The binder covers a mostly helical patch on a TfoX C-terminal domain-containing protein from Sphaerotilaceae. This surface mixes small and nonpolar side chains with acidic and basic ones, and includes a couple of loop residues.

The target sequence is MHSDVVSAGWQGLGPRSREQLAAIGIDTPDRLRSCDAFDAYARIKARWPGASRNLVYALLGAQEGRDWRDIARERRTEVLLRLDAMGLAPR

The starting binder, a nanobody, is QVQLQESGGGLVQPGGSLRLSCAASGSISSIDSIGWYRQAPGKQREPVAISAPGGRTLYAEPVKGRFTISRDNAQNKVYLQMNSLKPEDTAVYYCWLYSRAELRQSWGQGTQVTVSS

Structure prediction before any mutation:
Amino acid sequence: MHSDVVSAGWQGLGPRSREQLAAIGIDTPDRLRSCDAFDAYARIKARWPGASRNLVYALLGAQEGRDWRDIARERRTEVLLRLDAMGLAPR
Amino acid sequence: QVQLQESGGGLVQPGGSLRLSCAASGSISSIDSIGWYRQAPGKQREPVAISAPGGRTLYAEPVKGRFTISRDNAQNKVYLQMNSLKPEDTAVYYCWLYSRAELRQSWGQGTQVTVSS
């Protein structure tokens, strides 16, 4: 079976990320699409300190229907500035 | 939750200046970040200038050298001095606050800045 239905709206988000998102209440594609990716990342990072900054790119990619690597290439400076302002940038 | 209200937007010619103000309804903690985002028609909201903990200021590259952020914690206000304005700066400008204690953002309702001859 193709995973198109299971993966609809979840592009670039693996099972572990989906579990973490569900744990903070983002358990449907509509909720993922409407959430603030930075807020979601901050809440996940608070519960799982090892959460990678790549999760932000993956969230944005899933929301826009784009590959997270394209997001990381095109929006890196914007994302890093926002994360720094939120106290989530690496030192 | 802190409420944010922007003021100071308006119409200005290229090369002109504007000063935006943002009033916060509650105390701004020294560990909070507060600043400005903007959104032009058809574009995503993007960061402009942020006052971060430790006296740090963060500027988006297109505004460096032209915009200056300052904050007055005693009055719970943040300001954006915008000089040498360009048509590309036309956008709705939003005040933004991130509470480290609550892990929560607050947004103002926005103020329109239009740079046009």
């Amino acid at each position: 079976m193709h995973s198109d239905v299971v993966s609809a709206g979840w592009q670039g988000l693996g099972p572990r990320s989906r579990e973490q998102l569900a744990a903070i209440g983002i358990d449907t594609p509509d909720r993922l699409r409407s959430c603030d990716a930075f807020d979601a990342y901050a809440r996940i990072k608070a519960r799982w300190p090892g959460a990678s900054r790549n999760l932000v790119y993956a969230l944005l990619g899933a929301q826009e229907g784009r590959d997270w690597r394209d997001i990381a290439r095109e929006r890196r400076t914007e994302v890093l500035l926002r994360l720094d302002a939120m106290g989530l940038a690496p030192r | 939750q802190v409420q944010l209200q922007e003021s100071g937007g308006g119409l200005v010619q290229p090369g002109g200046s504007l000063r935006l103000s943002c009033a916060a309804s509650g105390s701004i903690s020294s560990i909070d970040s507060i600043g400005w985002y903007r959104q032009a028609p058809g574009k995503q909201r993007e960061p402009v200038a942020i006052s971060a903990p430790g006296g740090r200021t963060l500027y988006a590259e297109p505004v460096k050298g032209r915009f200056t952020i300052s904050r007055d914690n005693a009055q719970n206000k943040v300001y954006l001095q915008m000089n040498s304005l360009k048509p590309e700066d036309t956008a709705v400008y939003y005040c933004w606050l991130y509470s480290r204690a609550e892990l929560r953002q607050s947004w103002g309702q926005g103020t329109q800045v239009t740079v046009s001859s």

All structures and binding effects here are computed predictions, not experimental observations. Residues are numbered sequentially along each chain, without an antibody numbering scheme, and CDR1 to CDR3 are the nanobody's three variable loops. Each step is compared with the current lead, the best design so far.

Problem 1. What is the likely effect of G54E and T57L together, both in the binder's CDR2?

Solution. Likely a gain in binding. The starting design has no reliably predicted placement on the target, while this variant does. Neither Glu54 nor Leu57 makes a lasting target contact, so contacts do not explain the gain, and neither can be credited alone. Both substitutions enter the current lead.

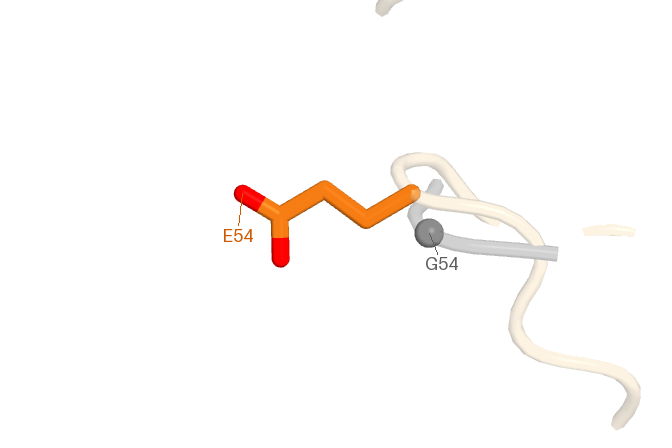
The G54E site, with no target residue near enough to draw; close-ups show old side chains in gray, new ones in orange and target residues in blue. The close-ups each come from a single predicted structure, whose polar contacts are dashed; the text goes by what most predictions agree on, which may be fewer bonds.

Problem 2. Would Y98F, in CDR3, make the binder better?

Solution. Probably, yes, and by a large margin. Both rings rest against target Met86, but phenylalanine lacks the hydroxyl, which may be costly to bury beside a nonpolar side chain. Elsewhere, binder Pro47 gains packing against target Arg82, and binder Gln105 against Met86. Binder Ser33 and Ile50 lose packing against target Ala85 and Leu81, respectively. Phe98 is carried forward.

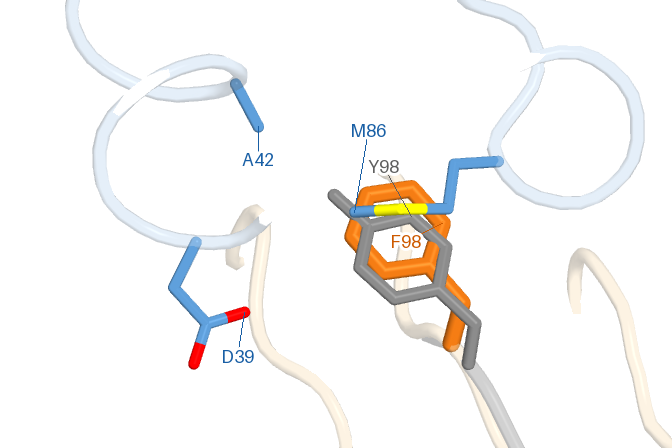
Y98F with target Asp39, Ala42 and Met86.

Problem 3. Should we expect R56Y, in CDR2, to boost binding?

Solution. No, expect a steep decline. Binder Arg56 forms a salt bridge with target Asp84, and the variant cannot be placed with confidence. Tyrosine has no positive charge to offer the carboxylate, which plausibly accounts for the loss. The current lead keeps Arg56.

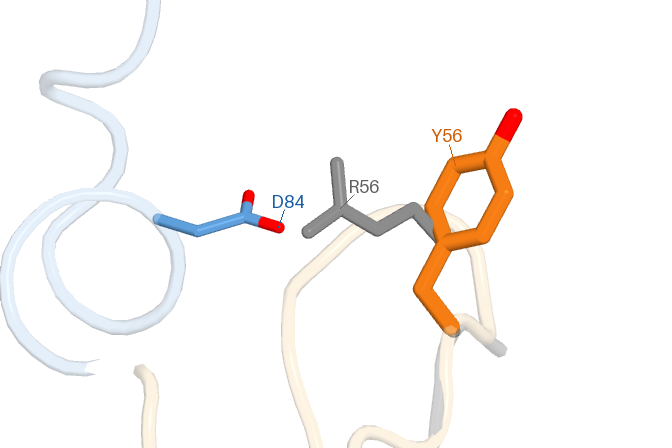
R56Y laid onto the earlier design's pose, beside target Asp84.

Problem 4. What is the verdict on F98P?

Solution. Unfavorable, with much weaker predicted binding. The binder gives up the ring that lies against target Met86, and no dependable pose remains. Proline has a short reach and constrains the backbone, so it may both leave a gap and distort CDR3. Phe98 stays.

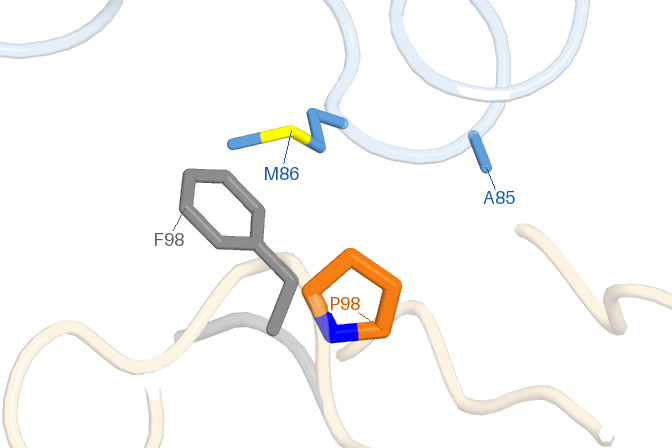
F98P laid onto the earlier design's pose, with target Ala85 and Met86.

Problem 5. Does S33D in CDR1, combined with F98Y, reduce the binder's affinity?

Solution. Yes, predicted affinity falls sharply, and the placement becomes uncertain. Binder Ser33 hydrogen-bonds to the backbone of target Ala85, where a charged aspartate may fit poorly. F98Y also reverses step 2, returning a hydroxyl to the ring that meets target Met86. That reversal could suffice, so the cost of Asp33 is unknown. Neither is kept.

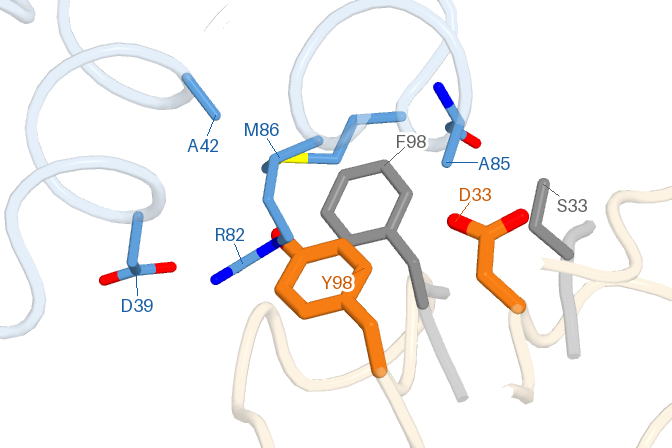
S33D and F98Y with target Asp39, Ala42, Arg82, Ala85 and Met86.

Problem 6. What is the likely effect of R56W with F98P?

Solution. Likely a large loss in binding, with no trustworthy pose. Tryptophan cannot replace the salt bridge to target Asp84, and proline removes the ring from target Met86. Since F98P is already damaging alone, this step says little about Trp56. The current lead stands.

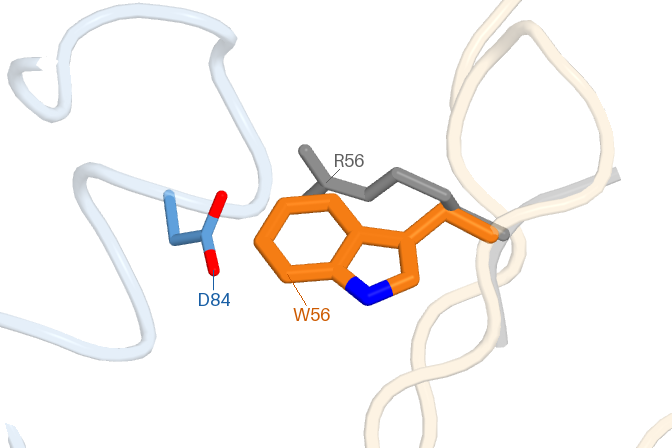
R56W laid onto the earlier design's pose, beside target Asp84.

Problem 7. Would R100L and R104Q, both in CDR3, make the binder better?

Solution. Probably not; it looks far worse. Binder Arg100 only grazes target Met86 and Gly87, and Leu100 still grazes Met86. Binder Arg104 brushes target Asp39, while Gln104 holds no contact. Such small changes hardly explain the drop, although removing two positive charges could matter near an acidic residue. Both are discarded.

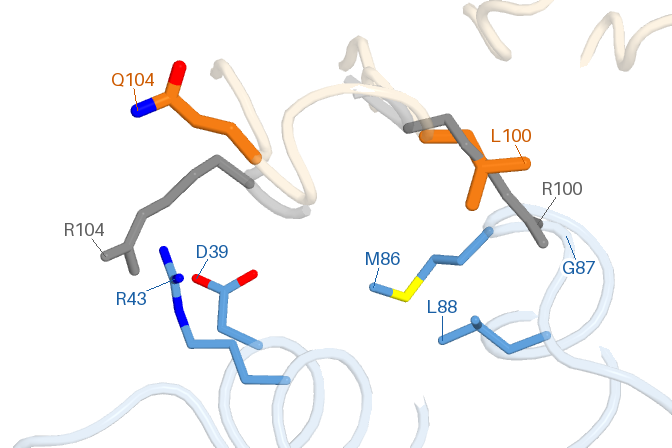
R100L and R104Q with target Asp39, Arg43, Met86, Gly87 and Leu88.

Problem 8. Should we expect S33H with F98L to boost binding?

Solution. No, expect a large decline, with no clear placement. Histidine may be too bulky where binder Ser33 meets the backbone of target Ala85. Leucine stays nonpolar but lacks the flat face that Phe98 presents to target Met86. Either could be responsible, and neither is kept.

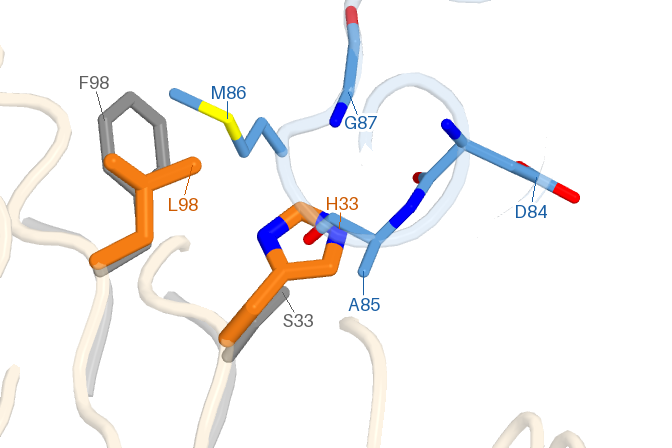
S33H and F98L laid onto the earlier design's pose, with target Asp84, Ala85, Met86 and Gly87.

Problem 9. What is the verdict on S33I with F98W?

Solution. Unfavorable: modelled binding is far weaker and the pose is unresolved. Isoleucine's side chain cannot hydrogen-bond to target Ala85, and tryptophan may overfill the space beside target Met86. We cannot separate the two effects, but added hydrophobic bulk does not help this pair. Ser33 and Phe98 remain.

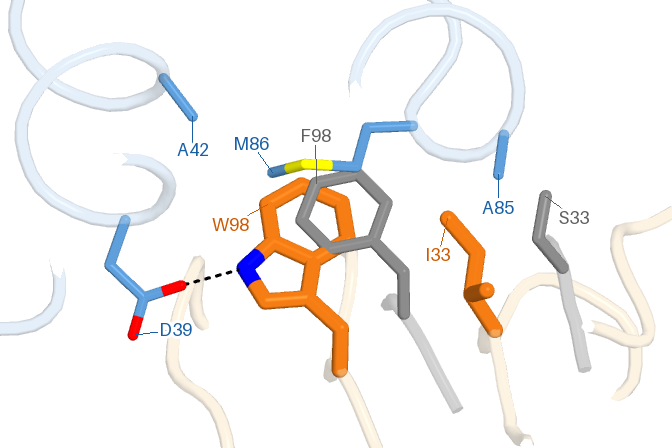
S33I and F98W with target Asp39, Ala42, Ala85 and Met86.

Problem 10. Does R104Q on its own reduce the binder's affinity?

Solution. Yes, predicted affinity drops greatly, and the binder has no settled placement. The light contact between binder Arg104 and target Asp39 seems too small to explain this; longer-range attraction or an effect on loop shape may contribute. This substitution could therefore account for the loss in step 7. Arg104 stays.

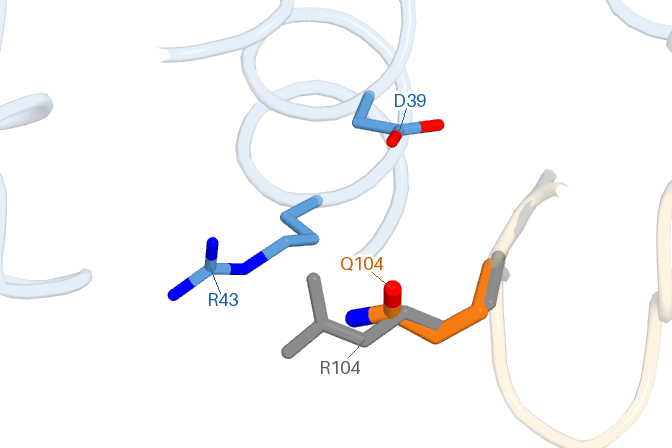
R104Q with target Asp39 and Arg43.

Problem 11. What is the likely effect of S33F together with Q105R in CDR3?

Solution. Likely a heavy loss in binding, without a reliable pose. Binder Gln105 hydrogen-bonds to target Asp36, Asp39 and Arg82, and lies against Asp39 and Met86. Its amide both donates and accepts hydrogen bonds, whereas arginine's side chain only donates and may repel Arg82. Phe33 also removes the hydroxyl near target Ala85, so the blame cannot be assigned. Neither is retained.

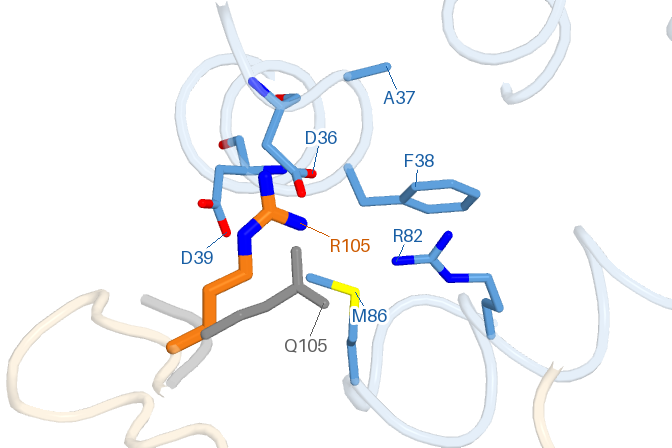
Q105R laid onto the earlier design's pose, with target Asp36, Ala37, Phe38, Asp39, Arg82 and Met86.

Problem 12. Would R100V with R104I make the binder better?

Solution. Probably not; it looks much worse, and its placement is uncertain. The binder's arginines make only glancing contacts, Arg100 with target Met86 and Gly87, and Arg104 with target Asp39. Short, branched replacements may alter the loop, and once again position 104 loses its charge. The current lead is unchanged.

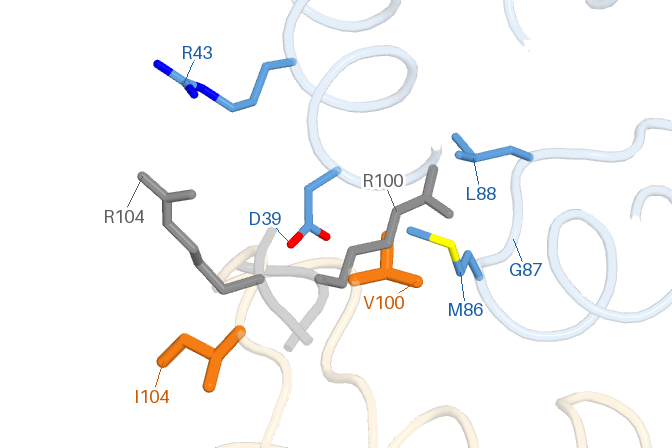
R100V and R104I with target Asp39, Arg43, Met86, Gly87 and Leu88.

Problem 13. Should we expect R56L, together with L103M in CDR3, to boost binding?

Solution. No, expect a severe decline, with no convincing pose. Binder Leu103 sits lightly against target Ala42, Arg43 and Ala46, and methionine is a fairly conservative replacement. Losing the salt bridge to target Asp84 is the likelier cause, as step 3 suggests, though L103M is not tested alone. Both are dropped.

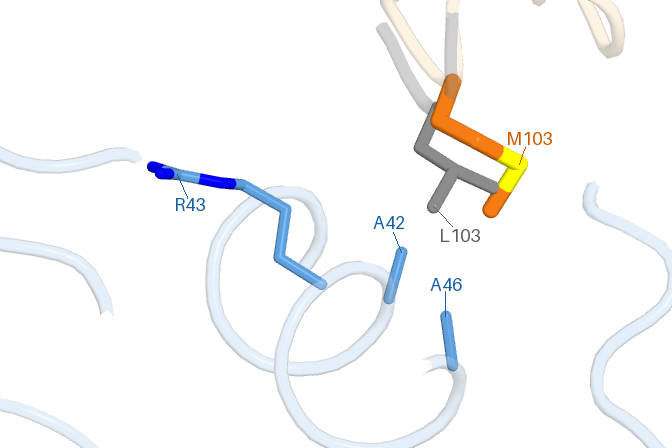
L103M laid onto the earlier design's pose, with target Ala42, Arg43 and Ala46.

Problem 14. What is the verdict on L58H, in CDR2?

Solution. Unfavorable, with far weaker predicted binding and no secure placement. Binder Leu58 nestles against target Leu81, Asp84 and Ala85. A flat, polar histidine probably matches this largely nonpolar stretch of helix less well. Leu58 remains.

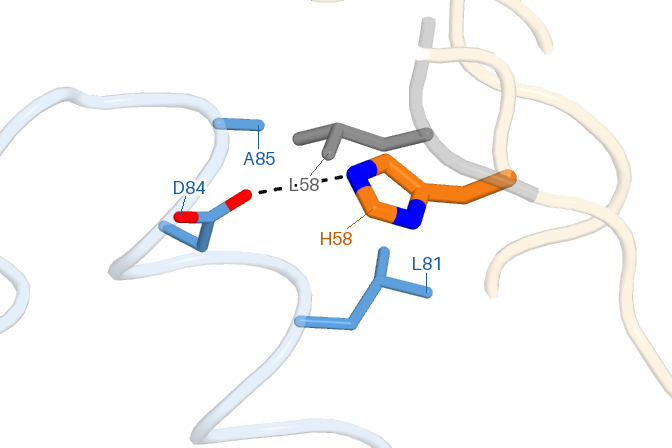
L58H with target Leu81, Asp84 and Ala85.

Problem 15. Does W96V with L103Y, both in CDR3, reduce the binder's affinity?

Solution. Yes, computed affinity decreases steeply, and the pose is no longer dependable. Binder Trp96 covers target Ala85 and Met86, an area that valine is probably too small to span. Tyr103 might also crowd target Ala42, Arg43 and Ala46. Their separate costs are unknown, and neither is kept.

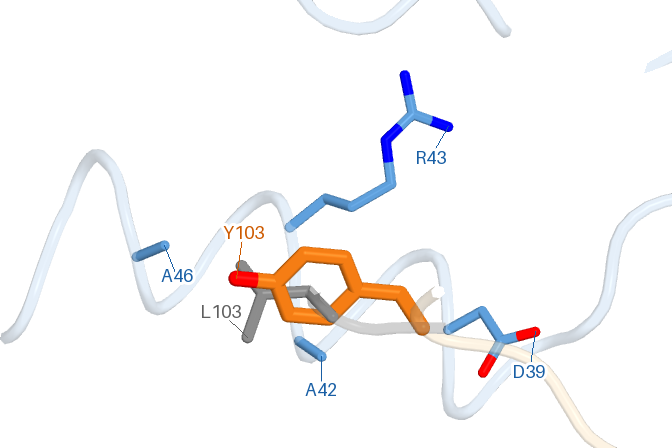
L103Y with target Asp39, Ala42, Arg43 and Ala46.

Problem 16. What is the likely effect of I31D in CDR1 together with R100K?

Solution. Likely a large gain in binding. Neither Ile31 nor Asp31 holds a target contact, and Lys100 keeps the charge of Arg100 while losing its faint contact with target Met86 and Gly87. Elsewhere, binder Trp96 and Trp107 gain packing against target Arg82, while binder Pro47 loses it, and binder Leu58 loses packing against target Leu81 and Ala85. The gain may come indirectly from this resettling, and neither substitution can be credited alone. Both are carried forward.

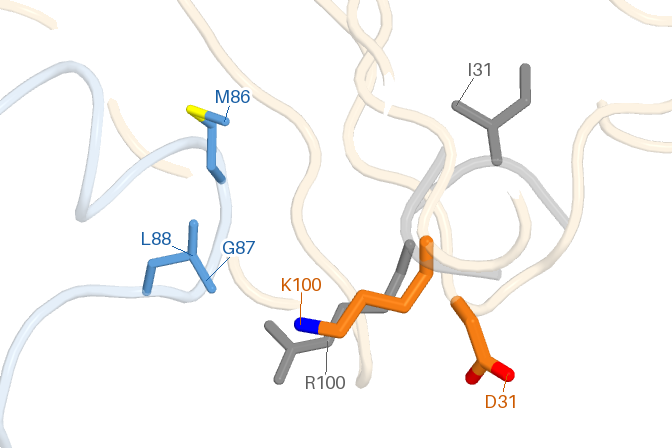
I31D and R100K, with target Met86, Gly87 and Leu88.

The best design overall carries I31D, G54E, T57L, Y98F and R100K. It has a confidently modelled interface and is predicted to bind far better than the starting design.

Its sequence is QVQLQESGGGLVQPGGSLRLSCAASGSISSDDSIGWYRQAPGKQREPVAISAPEGRLLYAEPVKGRFTISRDNAQNKVYLQMNSLKPEDTAVYYCWLFSKAELRQSWGQGTQVTVSS

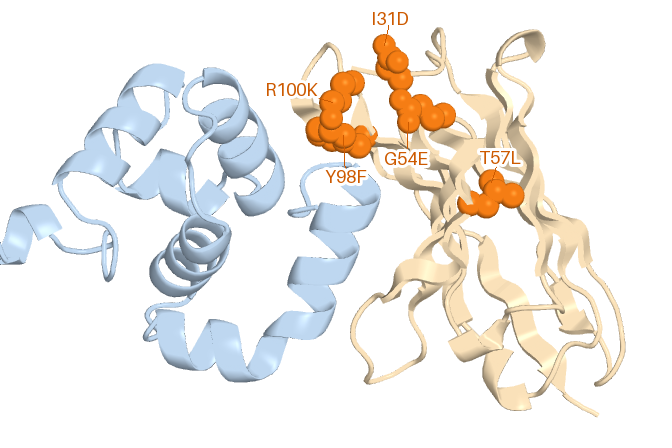
The final complex, with the target in pale blue, the binder in pale orange and side chains that differ from the start as orange spheres.

What does this target want from a binder? The predictions favor aromatic cover for the helix bearing target Arg82, Ala85 and Met86. Binder Trp96 touches all three, while Phe98 spans target Met86 and Ala42. Framework residues contribute too: binder Tyr37 and Trp107 rest against Arg82, with Tyr37 also hydrogen-bonding to it. Smaller nonpolar side chains complete the cover, with binder Pro47 on target Leu81, Ile50 on Ala85, Leu58 on Asp84, and Leu103 on Ala42 and Arg43.

The predictions also favor specific polar partners: binder Arg56 for target Asp84, the small Ser33 for the backbone of Ala85, and the Gln105 amide for Asp36, Asp39 and Arg82. Arg104 is favored over glutamine despite lying near the like charge of target Arg43. The case for Ser33, Trp96, Leu103 and Gln105 rests on contacts and paired substitutions, so it is less certain.

The changes to avoid, by these predictions, are tyrosine or proline at binder position 98, histidine at 58, and loss of the positive charge at 56 or 104. Positions with little or no target contact deserve attention as well, since changes there accompany both gains and losses in predicted binding.